User: The target is a GyrI-like small molecule binding domain-containing protein from Chloroflexota.

Target sequence: MLKIDHRKTLKHLYHPSSKMPMIVNVPPMNFLMMDGRGKPTGSDFQTVPSALYPLAYVLKFMVRADCDIDFHVMPMEVCWQVNREKKEFAWTMMLMQPEYVTKELVEKARRKALPKVKATLLEQVRFESYAEGMCVQFLHMGPYEGMDAALEKMLTVAEAHGYVVPLRNSHDIYLNDVRKTKAENLKAVMRLTVVRKKDTN

Starting minibinder: SIRERLLEIFKSQEDRDDLILSIIVVLIIVPKDTDKAEEAEAKLIYLVDNGASDEELADALIEVLAEYDDETTEEVVDELAEVVKSS

The predicted pose of the binder on its target:
């Protein structure tokens, strides 16, 4: 049986530098996804893992049985859309799925996760490809209060390479859980989509 | 004891993958606020991934639950029993 940890095979995406932000091209990748609204401390945000993780584990077991491949369940990712002026939080919570996981397999996994997971939650989970493209990314280590300073470093590096960040909608990969980890030990990959500066002259 | 309760719950489930799924469902709701709890969870996930015995899983889960008071621990174990039955 082949054991695969995609955090290691995709190290450039899941363990980037904690010293210096870097420009990266993120290829199309497949995700279990659920959209939501509200603060990260709210019940909607806290409930989504109860649908995503059981599906991911059922898929892990199916691939192990069907393909003799035992892959690691990936860390939680969130694409944030925050409007602080309107106090609006919108987000998409995601778990990356390797190429062995097909749409057909995901549909079988939904049925197998019942009744342990509510049908109303499972119905909200999408399986889609996301082609993020050119980004600046950085491994932030430590308390989340430091993320504003990390963001400024990322913007500086993007500009130095001839890019701008048109929207500060961060894509975060939580390498450990904020509810379960001392603040000084937190690790999160921060990723921002970039575009080339235009020549205005 | 909590260990005896966990082993009875585990024994009641013949499908190993279904038992693991039930543990995962419950583990999501258990807070791990300290380095010790984080280490215990990491150990439990490792054991899940490597085909550990019922005894090894029970001992690891107890270590995760060591951060809870008795009432909370009993509630978590009760929830696990319910999730294991729902198949």
């Amino acid at each position: 049986m082949l054991k695969i940890d995609h955090r290691k095979t995709l190290k450039h995406l899941y363990h980037p530098s904690s010293k210096m932000p870097m420009i990266v091209n993120v290829p199309p990748m497949n995700f279990l996804m659920m959209d939501g609204r509200g603060k990260p401390t709210g019940s909607d945000f806290q409930t989504v893992p109860s649908a995503l993780y059981p599906l991911a584990y059922v898929l892990k077991f199916m691939v192990r049985a069907d393909c003799d491949i035992d892959f690691h369940v990936m860390p939680m990712e969130v694409c944030w859309q925050v409007n602080r002026e309107k106090k609006e939080f919108a987000w998409t919570m995601m778990l990356m799925q390797p190429e062995y996981v097909t749409k057909e397999l995901v549909e079988k996994a939904r049925r197998k996760a019942l009744p342990k997971v509510k049908a109303t939650l499972l119905e909200q989970v999408r399986f889609e490809s996301y082609a993020e493209g050119m980004c600046v990314q950085f491994l932030h280590m430590g308390p989340y209060e430091g993320m504003d300073a990390a963001l400024e470093k990322m913007l500086t590096v993007a500009e130095a390479h001839g890019y701008v960040v048109p929207l500060r909608n961060s894509h975060d990969i939580y390498l450990n859980d904020v509810r379960k980890t001392k603040a000084e030990n937190l690790k999160a990959v921060m990723r921002l989509t970039v575009v080339r500066k235009k020549d205005t002259n | 004891s909590i260990r005896e309760r966990l082993l009875e719950i585990f024994k009641s489930q013949e499908d190993r993958d279904d038992l693991i799924l039930s543990i995962i469902v419950v583990l999501i709701i258990v807070p791990k606020d300290t380095d010790k709890a984080e280490e215990a969870e990491a150990k439990l996930i490792y054991l899940v991934d490597n085909g550990a015995s019922d005894e090894e899983l029970a001992d690891a889960l107890i270590e995760v639950l060591a951060e809870y008071d008795d009432e909370t621990t009993e509630e978590v174990v009760d929830e696990l029993a319910e999730v294991v039955k729902s198949s």

Reply: Every structure and outcome here is a computational prediction, and none comes from an assay.

User: The first variant of the binder is Thr34Asp + Glu38Trp + Asp49Gln + Ser86Asp. Thr34 grazes target Lys180, Glu38 hydrogen-bonds to target Thr181, Asp49 engages target Lys3 and Lys60, and Ser86 bonds to target Lys116. What happens?

Reply: The set is predicted to be deleterious, and the starting design remains the baseline. The variant has no reliable placement on the target. Disturbing several polar contacts at once may be the cause.

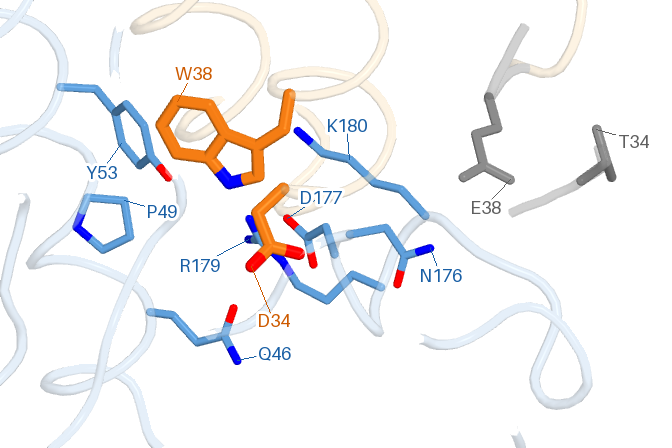
Glu38Trp and Thr34Asp, laid onto the baseline pose near target Tyr53, Asp177 and Lys180, with old side chains gray, new ones orange and target residues blue. In every panel, a dashed line is a polar contact in that particular model; the text counts only contacts that most of the models share.

User: What about Asp17Pro + Ile20Arg + Glu38Thr + Ile45Val? Asp17 and Ile20 rest against target Phe61, and Asp17 also pairs with target Arg64. Glu38 meets target Thr181, and Ile45 brushes target Tyr57.

Reply: Predicted affinity falls, again without a trustworthy pose. Proline can disrupt a helix, and arginine puts a charge where a hydrophobic contact was, but neither is tested alone.

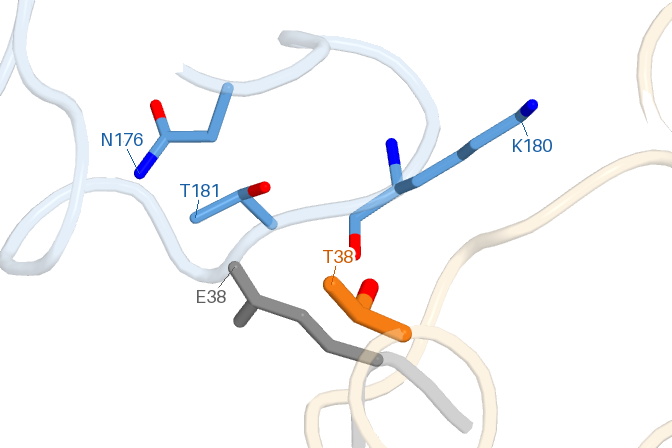
Glu38Thr, laid onto the baseline pose near target Asn176, Lys180 and Thr181.

User: Next is Val25Ile + Ile29Val + Asp35Ser + Glu38Ala. Val25 touches target Pro54, Ile29 has no lasting partner, Asp35 forms a salt bridge with target Lys182, and Glu38 bonds to target Thr181.

Reply: This is predicted to be beneficial and becomes the baseline. Ile25 keeps target Pro54 and also reaches Lys116 and Val117. Val29 skims target Ser50, while Ala38 meets target Lys180 and Ser35 grazes it. The extra carbon at 25 may fill the space better, though the four edits share the credit.

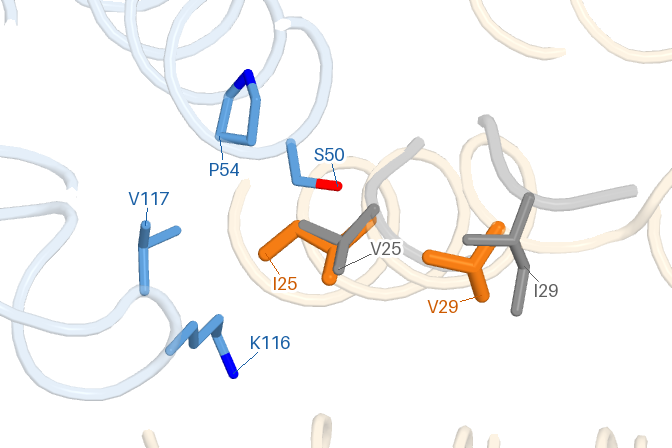
Val25Ile and Ile29Val, with target Ser50, Pro54, Lys116 and Val117.

User: And Ile25Ala + Lys32Trp + Asp33Asn + Glu41Arg? Ile25 contacts target Pro54, Lys116 and Val117. Lys32 and Asp33 lightly touch the target loop around Arg179, and Glu41 pairs with target Lys180.

Reply: These edits are predicted to destabilize the complex. The binder shifts, Ala25 retains only target Lys116, and the other new residues find no stable partners. Lost hydrophobic bulk and a charge reversal near a lysine are both plausible causes.

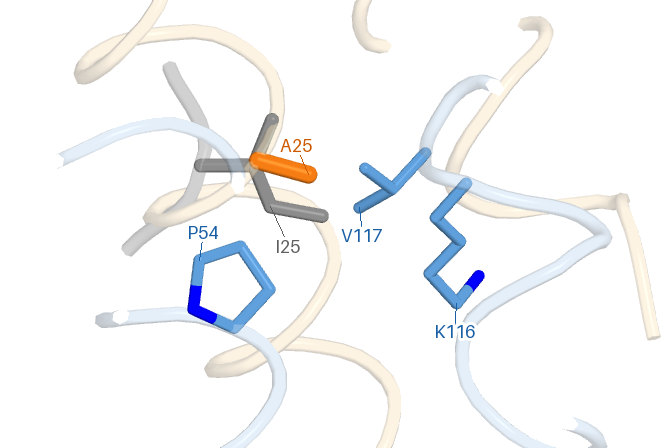
Ile25Ala, with target Pro54, Lys116 and Val117.

User: What does Thr34Val do? In the baseline, Thr34, on the binder's third helix, makes no consistent contact with the target.

Reply: Predicted affinity rises sharply, and the variant becomes the baseline. Val34 sits against target Tyr53, and the binder repositions: its Leu21 gains target Tyr57 and Phe61, and its Ile24 gains Phe61, while some contacts with target Pro49, Pro54 and Lys180 go. Valine has threonine's shape with a methyl in place of the hydroxyl, which probably suits the aromatic ring and favors the new seating.

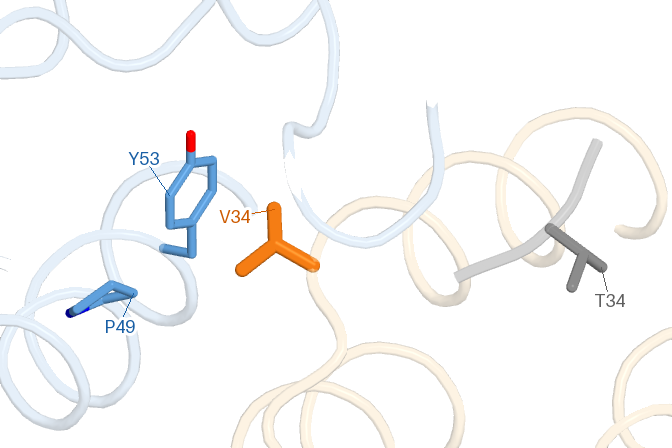
Thr34Val, with the old binder laid onto the new pose, beside target Pro49 and Tyr53.

User: Consider Leu21Trp + Ile28Tyr + Ala38Thr + Ser86Ala. Leu21 lies against target Tyr57, Val58, Phe61 and Lys116, and Ile28 against target Tyr53, Pro54 and Tyr57. Ala38 and Ser86 graze target Tyr57 and Pro115, respectively.

Reply: The combination is predicted to be strongly deleterious. No dependable complex emerges, perhaps because large rings cannot fit where leucine and isoleucine already sit snugly.

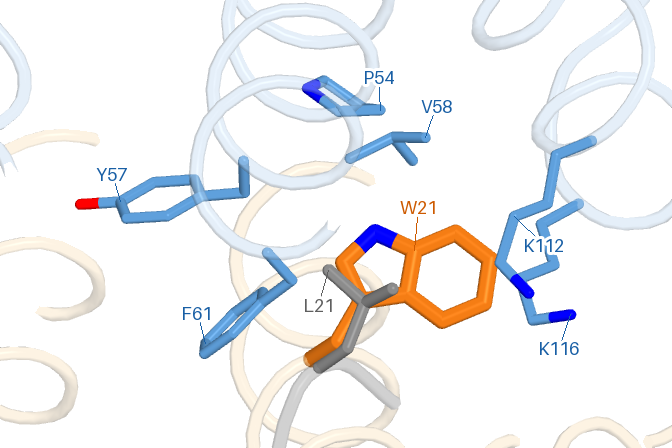
Leu21Trp, with target Pro54, Tyr57, Val58, Phe61 and Lys116.

User: How about Asp54Lys? Asp54, on the binder's fourth helix, has no regular target partner.

Reply: It is predicted to be neutral, so the baseline stays. The lysine also makes no lasting contact, which likely explains why reversing the charge matters so little.

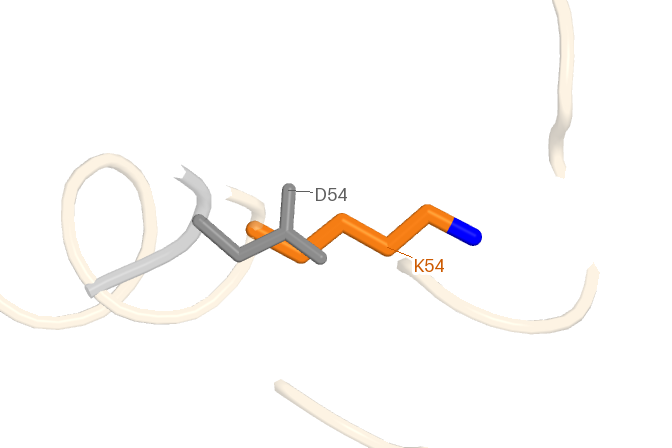
Asp54Lys, with no target residue close enough to be drawn.

User: Then Leu21Val + Ile25Val + Ile28Asn + Ser35Asn? Leu21, Ile25 and Ile28 line the target helix from Tyr53 to Phe61, and Ser35 hydrogen-bonds to target Asp177.

Reply: Predicted affinity falls steeply. The pose moves, Val21 loses target Tyr57, and Asn28 leaves both target tyrosines for Pro49 and Ser50. Asn35 only skims the loop and lacks the bond to target Asp177. Smaller or more polar side chains probably cover the hydrophobic face poorly.

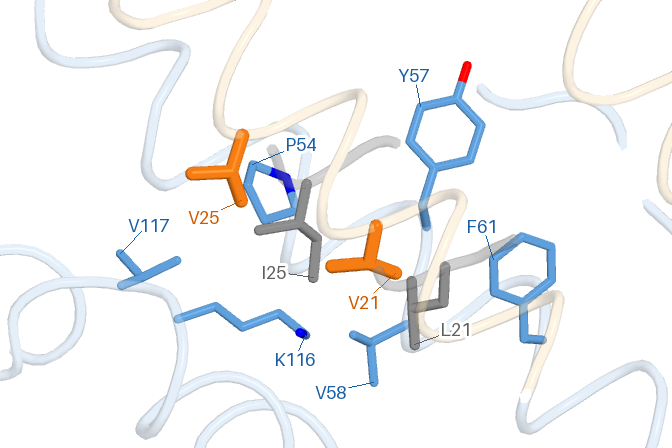
Leu21Val and Ile25Val, with target Pro54, Tyr57, Val58, Phe61 and Lys116.

User: What of Lys36Gly? Binder Lys36 sits close to the like charge of target Lys180.

Reply: Predicted affinity is essentially unchanged, and the edit is not kept. Gly36 grazes target Lys180, and binder Ser35 gains a hydrogen bond to it. The repulsion may be minor, or its relief may be offset by glycine's poor fit in a helix.

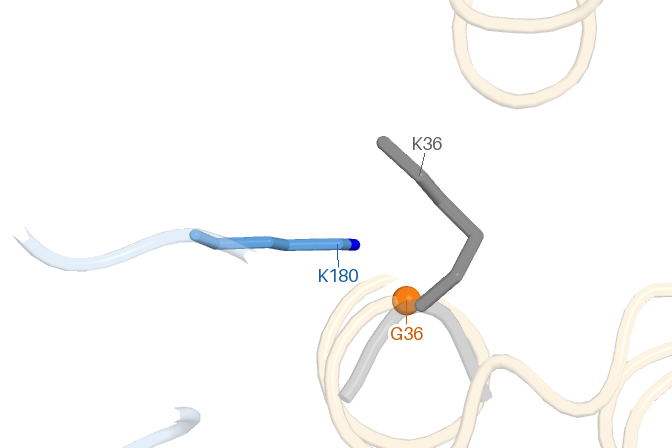
Lys36Gly, beside target Lys180.

User: Now Ile20Val + Ser22Asn + Glu41Asp + Ile45Leu. Ile20 and Ile45 touch target Phe61, and Ser22 hydrogen-bonds to target Lys116. Glu41 contacts target Tyr57 and pairs with Lys60, but lies near the target's acidic Asp70.

Reply: Together they are predicted to stabilize the complex, giving a new baseline. Asp41 keeps target Tyr57 and Lys60 without crowding Asp70. Leu45 adds target Arg64, and Val20 retains Phe61. Asn22 only brushes target Lys116, which also loses its salt bridge with binder Asp18. Reduced repulsion and better packing may outweigh those losses, although no edit is isolated.

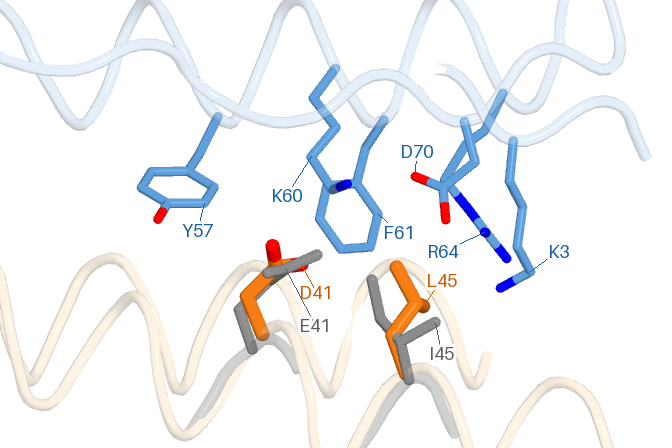
Glu41Asp and Ile45Leu, with target Tyr57, Lys60, Phe61, Arg64 and Asp70.

User: How does Leu21Val + Lys32Thr + Ala38Thr + Val83Glu fare? Leu21 contacts target Tyr57, Val58 and Phe61, and Val83 meets target Lys116. Lys32 grazes target Ser50 and Arg179, and Ala38 grazes target Tyr57.

Reply: It is predicted to be deleterious. Val21 loses target Val58, and binder Ser35 no longer leans on target Asp177. Both threonines touch the target only lightly, and Glu83 meets target Lys116 without forming a salt bridge. The shorter reach at 21 may contribute.

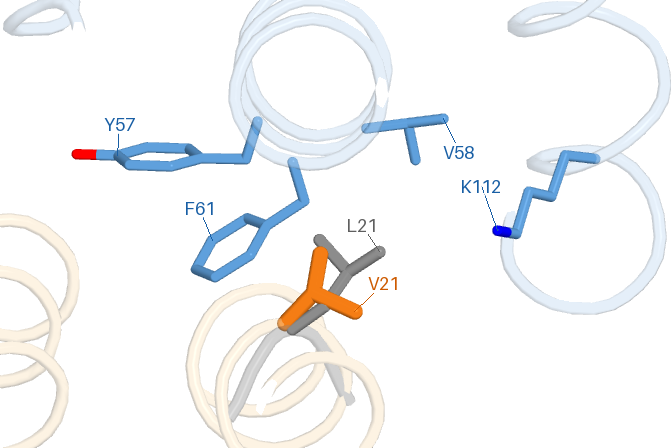
Leu21Val, with target Tyr57, Val58, Phe61 and Lys112.

User: And Asp18Thr + Leu21Val + Ile28Tyr + Leu45Phe? Asp18 pairs with target Lys112, Leu21 and Ile28 cover the target's hydrophobic helix, and Leu45 touches target Phe61 and Arg64.

Reply: The complex is predicted to be greatly destabilized. Tyr28 keeps its predecessor's partners and adds a backbone hydrogen bond to target Ser50. However, Thr18 loses the salt bridge, Val21 loses target Tyr57, and binder Val20, Ile24 and Phe45 all lack contact with target Phe61. Uncovering that ring probably costs more than new polar contacts repay.

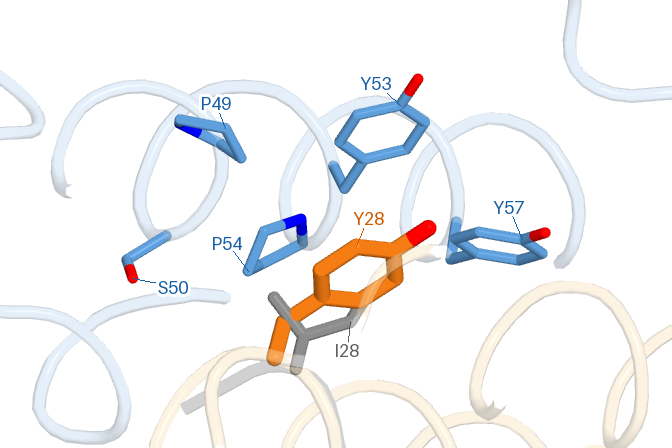
Ile28Tyr, with target Ser50, Tyr53, Pro54 and Tyr57.

User: What about Asp18Glu + Leu21Tyr + Ser35Lys + Ala37Ile? Asp18 pairs with target Lys112, Leu21 contacts target Tyr57, Val58 and Phe61, Ser35 bonds to target Asp177, and Ala37 skims target Tyr57.

Reply: Predicted affinity drops a long way. Glu18 preserves the salt bridge and Ile37 reaches target Tyr57, but binder Tyr21 and Ile28 both lose that ring. Lys35 gives up target Asp177 and lies against Lys180. Disturbed central packing and the lost hydrogen bond are likely contributors.

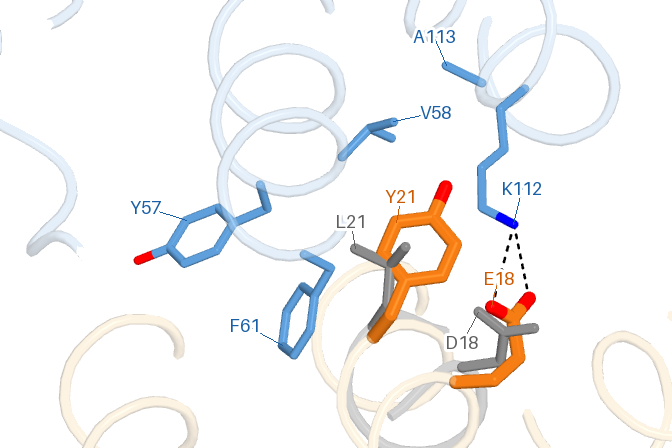
Leu21Tyr and Asp18Glu, with target Tyr57, Val58, Phe61 and Lys112.

User: What does Asn22Phe do? Asn22 makes only slight contact with target Lys116.

Reply: It is predicted to be severely deleterious, leaving no credible pose. Serine and asparagine are both accommodated here, so the site may lack room for a large hydrophobic ring, though the contacts alone do not explain so large an effect.

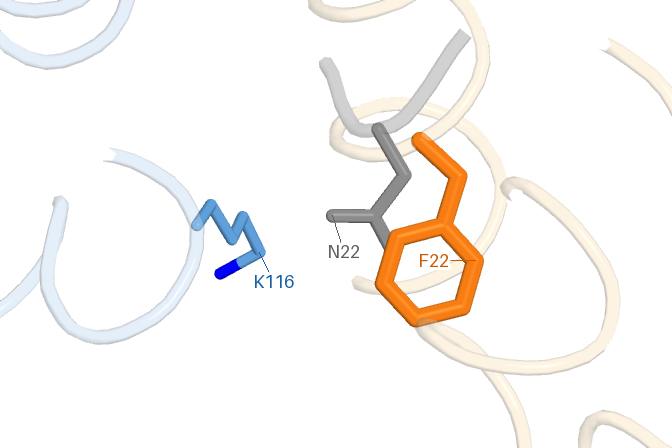
Asn22Phe, laid onto the baseline pose beside target Lys116.

User: And Asp17Tyr? Asp17 rests on target Phe61 and forms a salt bridge with target Arg64.

Reply: This is predicted to be neutral, and the baseline stands. Tyr17 keeps target Phe61 but loses the salt bridge, and binder Asp49 loses its pairing with target Lys3. Aromatic packing may compensate, or these charge pairs may contribute little.

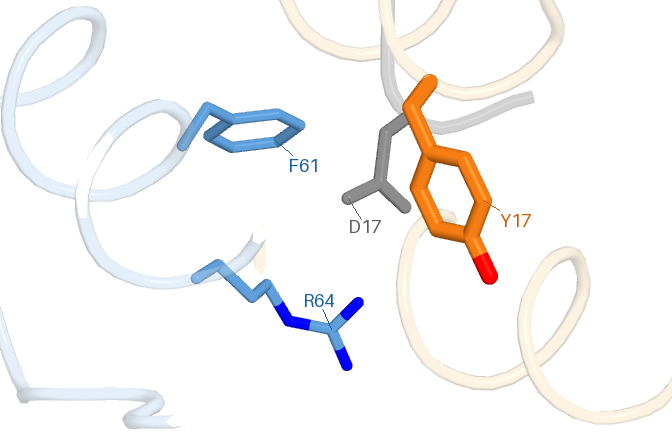
Asp17Tyr, with target Phe61 and Arg64.

User: How about Asp33Val? Asp33, in a binder loop, pairs with target Lys180 while sitting near the like charge of target Asp177.

Reply: Predicted affinity falls. Val33 has no stable partner, binder Val34 loses target Tyr53, and binder Ser35 trades target Asp177 for a backbone bond to Lys180. The aspartate's salt bridge seems to hold its neighbors in position.

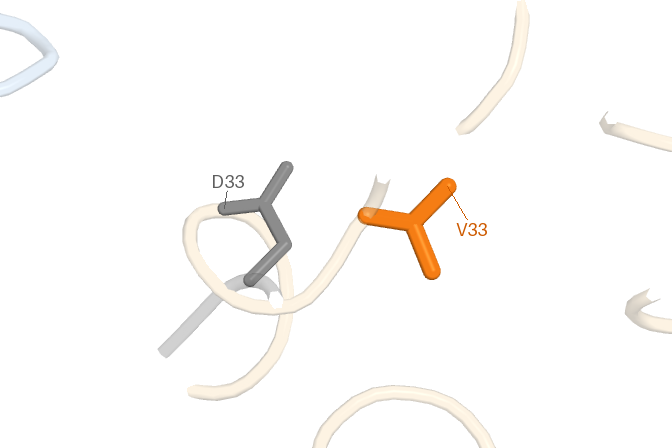
Asp33Val, with the old binder laid onto the new pose and no target residue close enough to be drawn.

User: Next is Ile25Trp + Ile28Tyr + Asp41Gln + Asp49Tyr. Ile25 touches target Pro54 and Lys116, and Ile28 touches target Tyr53, Pro54 and Tyr57. Asp41 pairs with target Lys60, and Asp49 with target Lys3 and Arg64.

Reply: The set is predicted to destabilize the complex markedly, and no convincing placement is found. Crowding around target Pro54 and the removal of both acids could each be responsible.

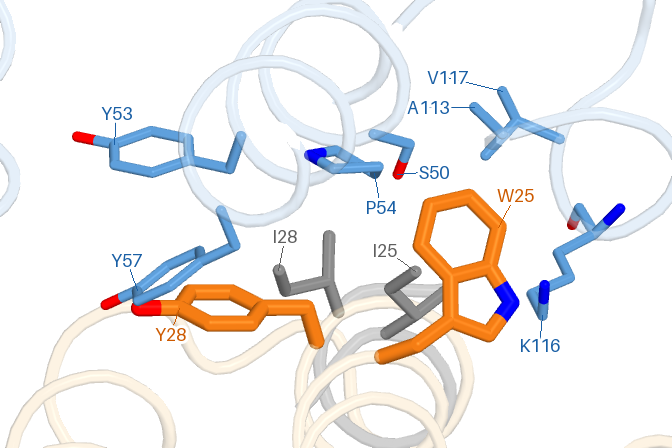
Ile28Tyr and Ile25Trp, laid onto the baseline pose near target Tyr53, Pro54, Tyr57 and Lys116.

User: Which design is best overall?

Reply: The baseline carrying Ile20Val + Ser22Asn + Val25Ile + Ile29Val + Thr34Val + Asp35Ser + Glu38Ala + Glu41Asp + Ile45Leu. It is predicted to bind far better than the start, with a confidently modelled interface.

Its sequence: SIRERLLEIFKSQEDRDDLVLNIIIVLIVVPKDVSKAAEADAKLLYLVDNGASDEELADALIEVLAEYDDETTEEVVDELAEVVKSS

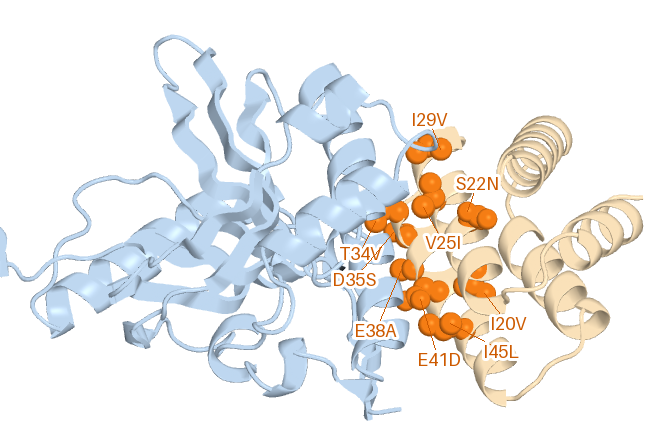
The whole final complex, with the target pale blue, the binder pale orange and side chains that differ from the start as orange spheres.

User: What does this target want from a binder?

Reply: The predictions favor medium-sized aliphatic side chains over the target's Tyr53, Pro54, Tyr57, Val58 and Phe61. Binder Val20, Leu21, Ile24, Ile25, Ile28 and Leu45 supply that cover, along with Val34, the only edit predicted to help on its own.

Around this patch, they favor acids facing the target's basic residues: binder Asp33 with Lys180, Asp41 with Lys60, Asp18 with Lys112, and Asp49 with Lys3 and Arg64. Of these, only Asp33 is tested singly. A small serine at binder position 35 suits target Asp177, while binder positions 17, 36 and 54 tolerate the replacements tried.

They disfavor phenylalanine at binder position 22 and valine at 33. Shrinking the side chains at 21, 25 and 28, or replacing them with aromatic rings, also looks unfavorable, although that evidence comes entirely from combined edits.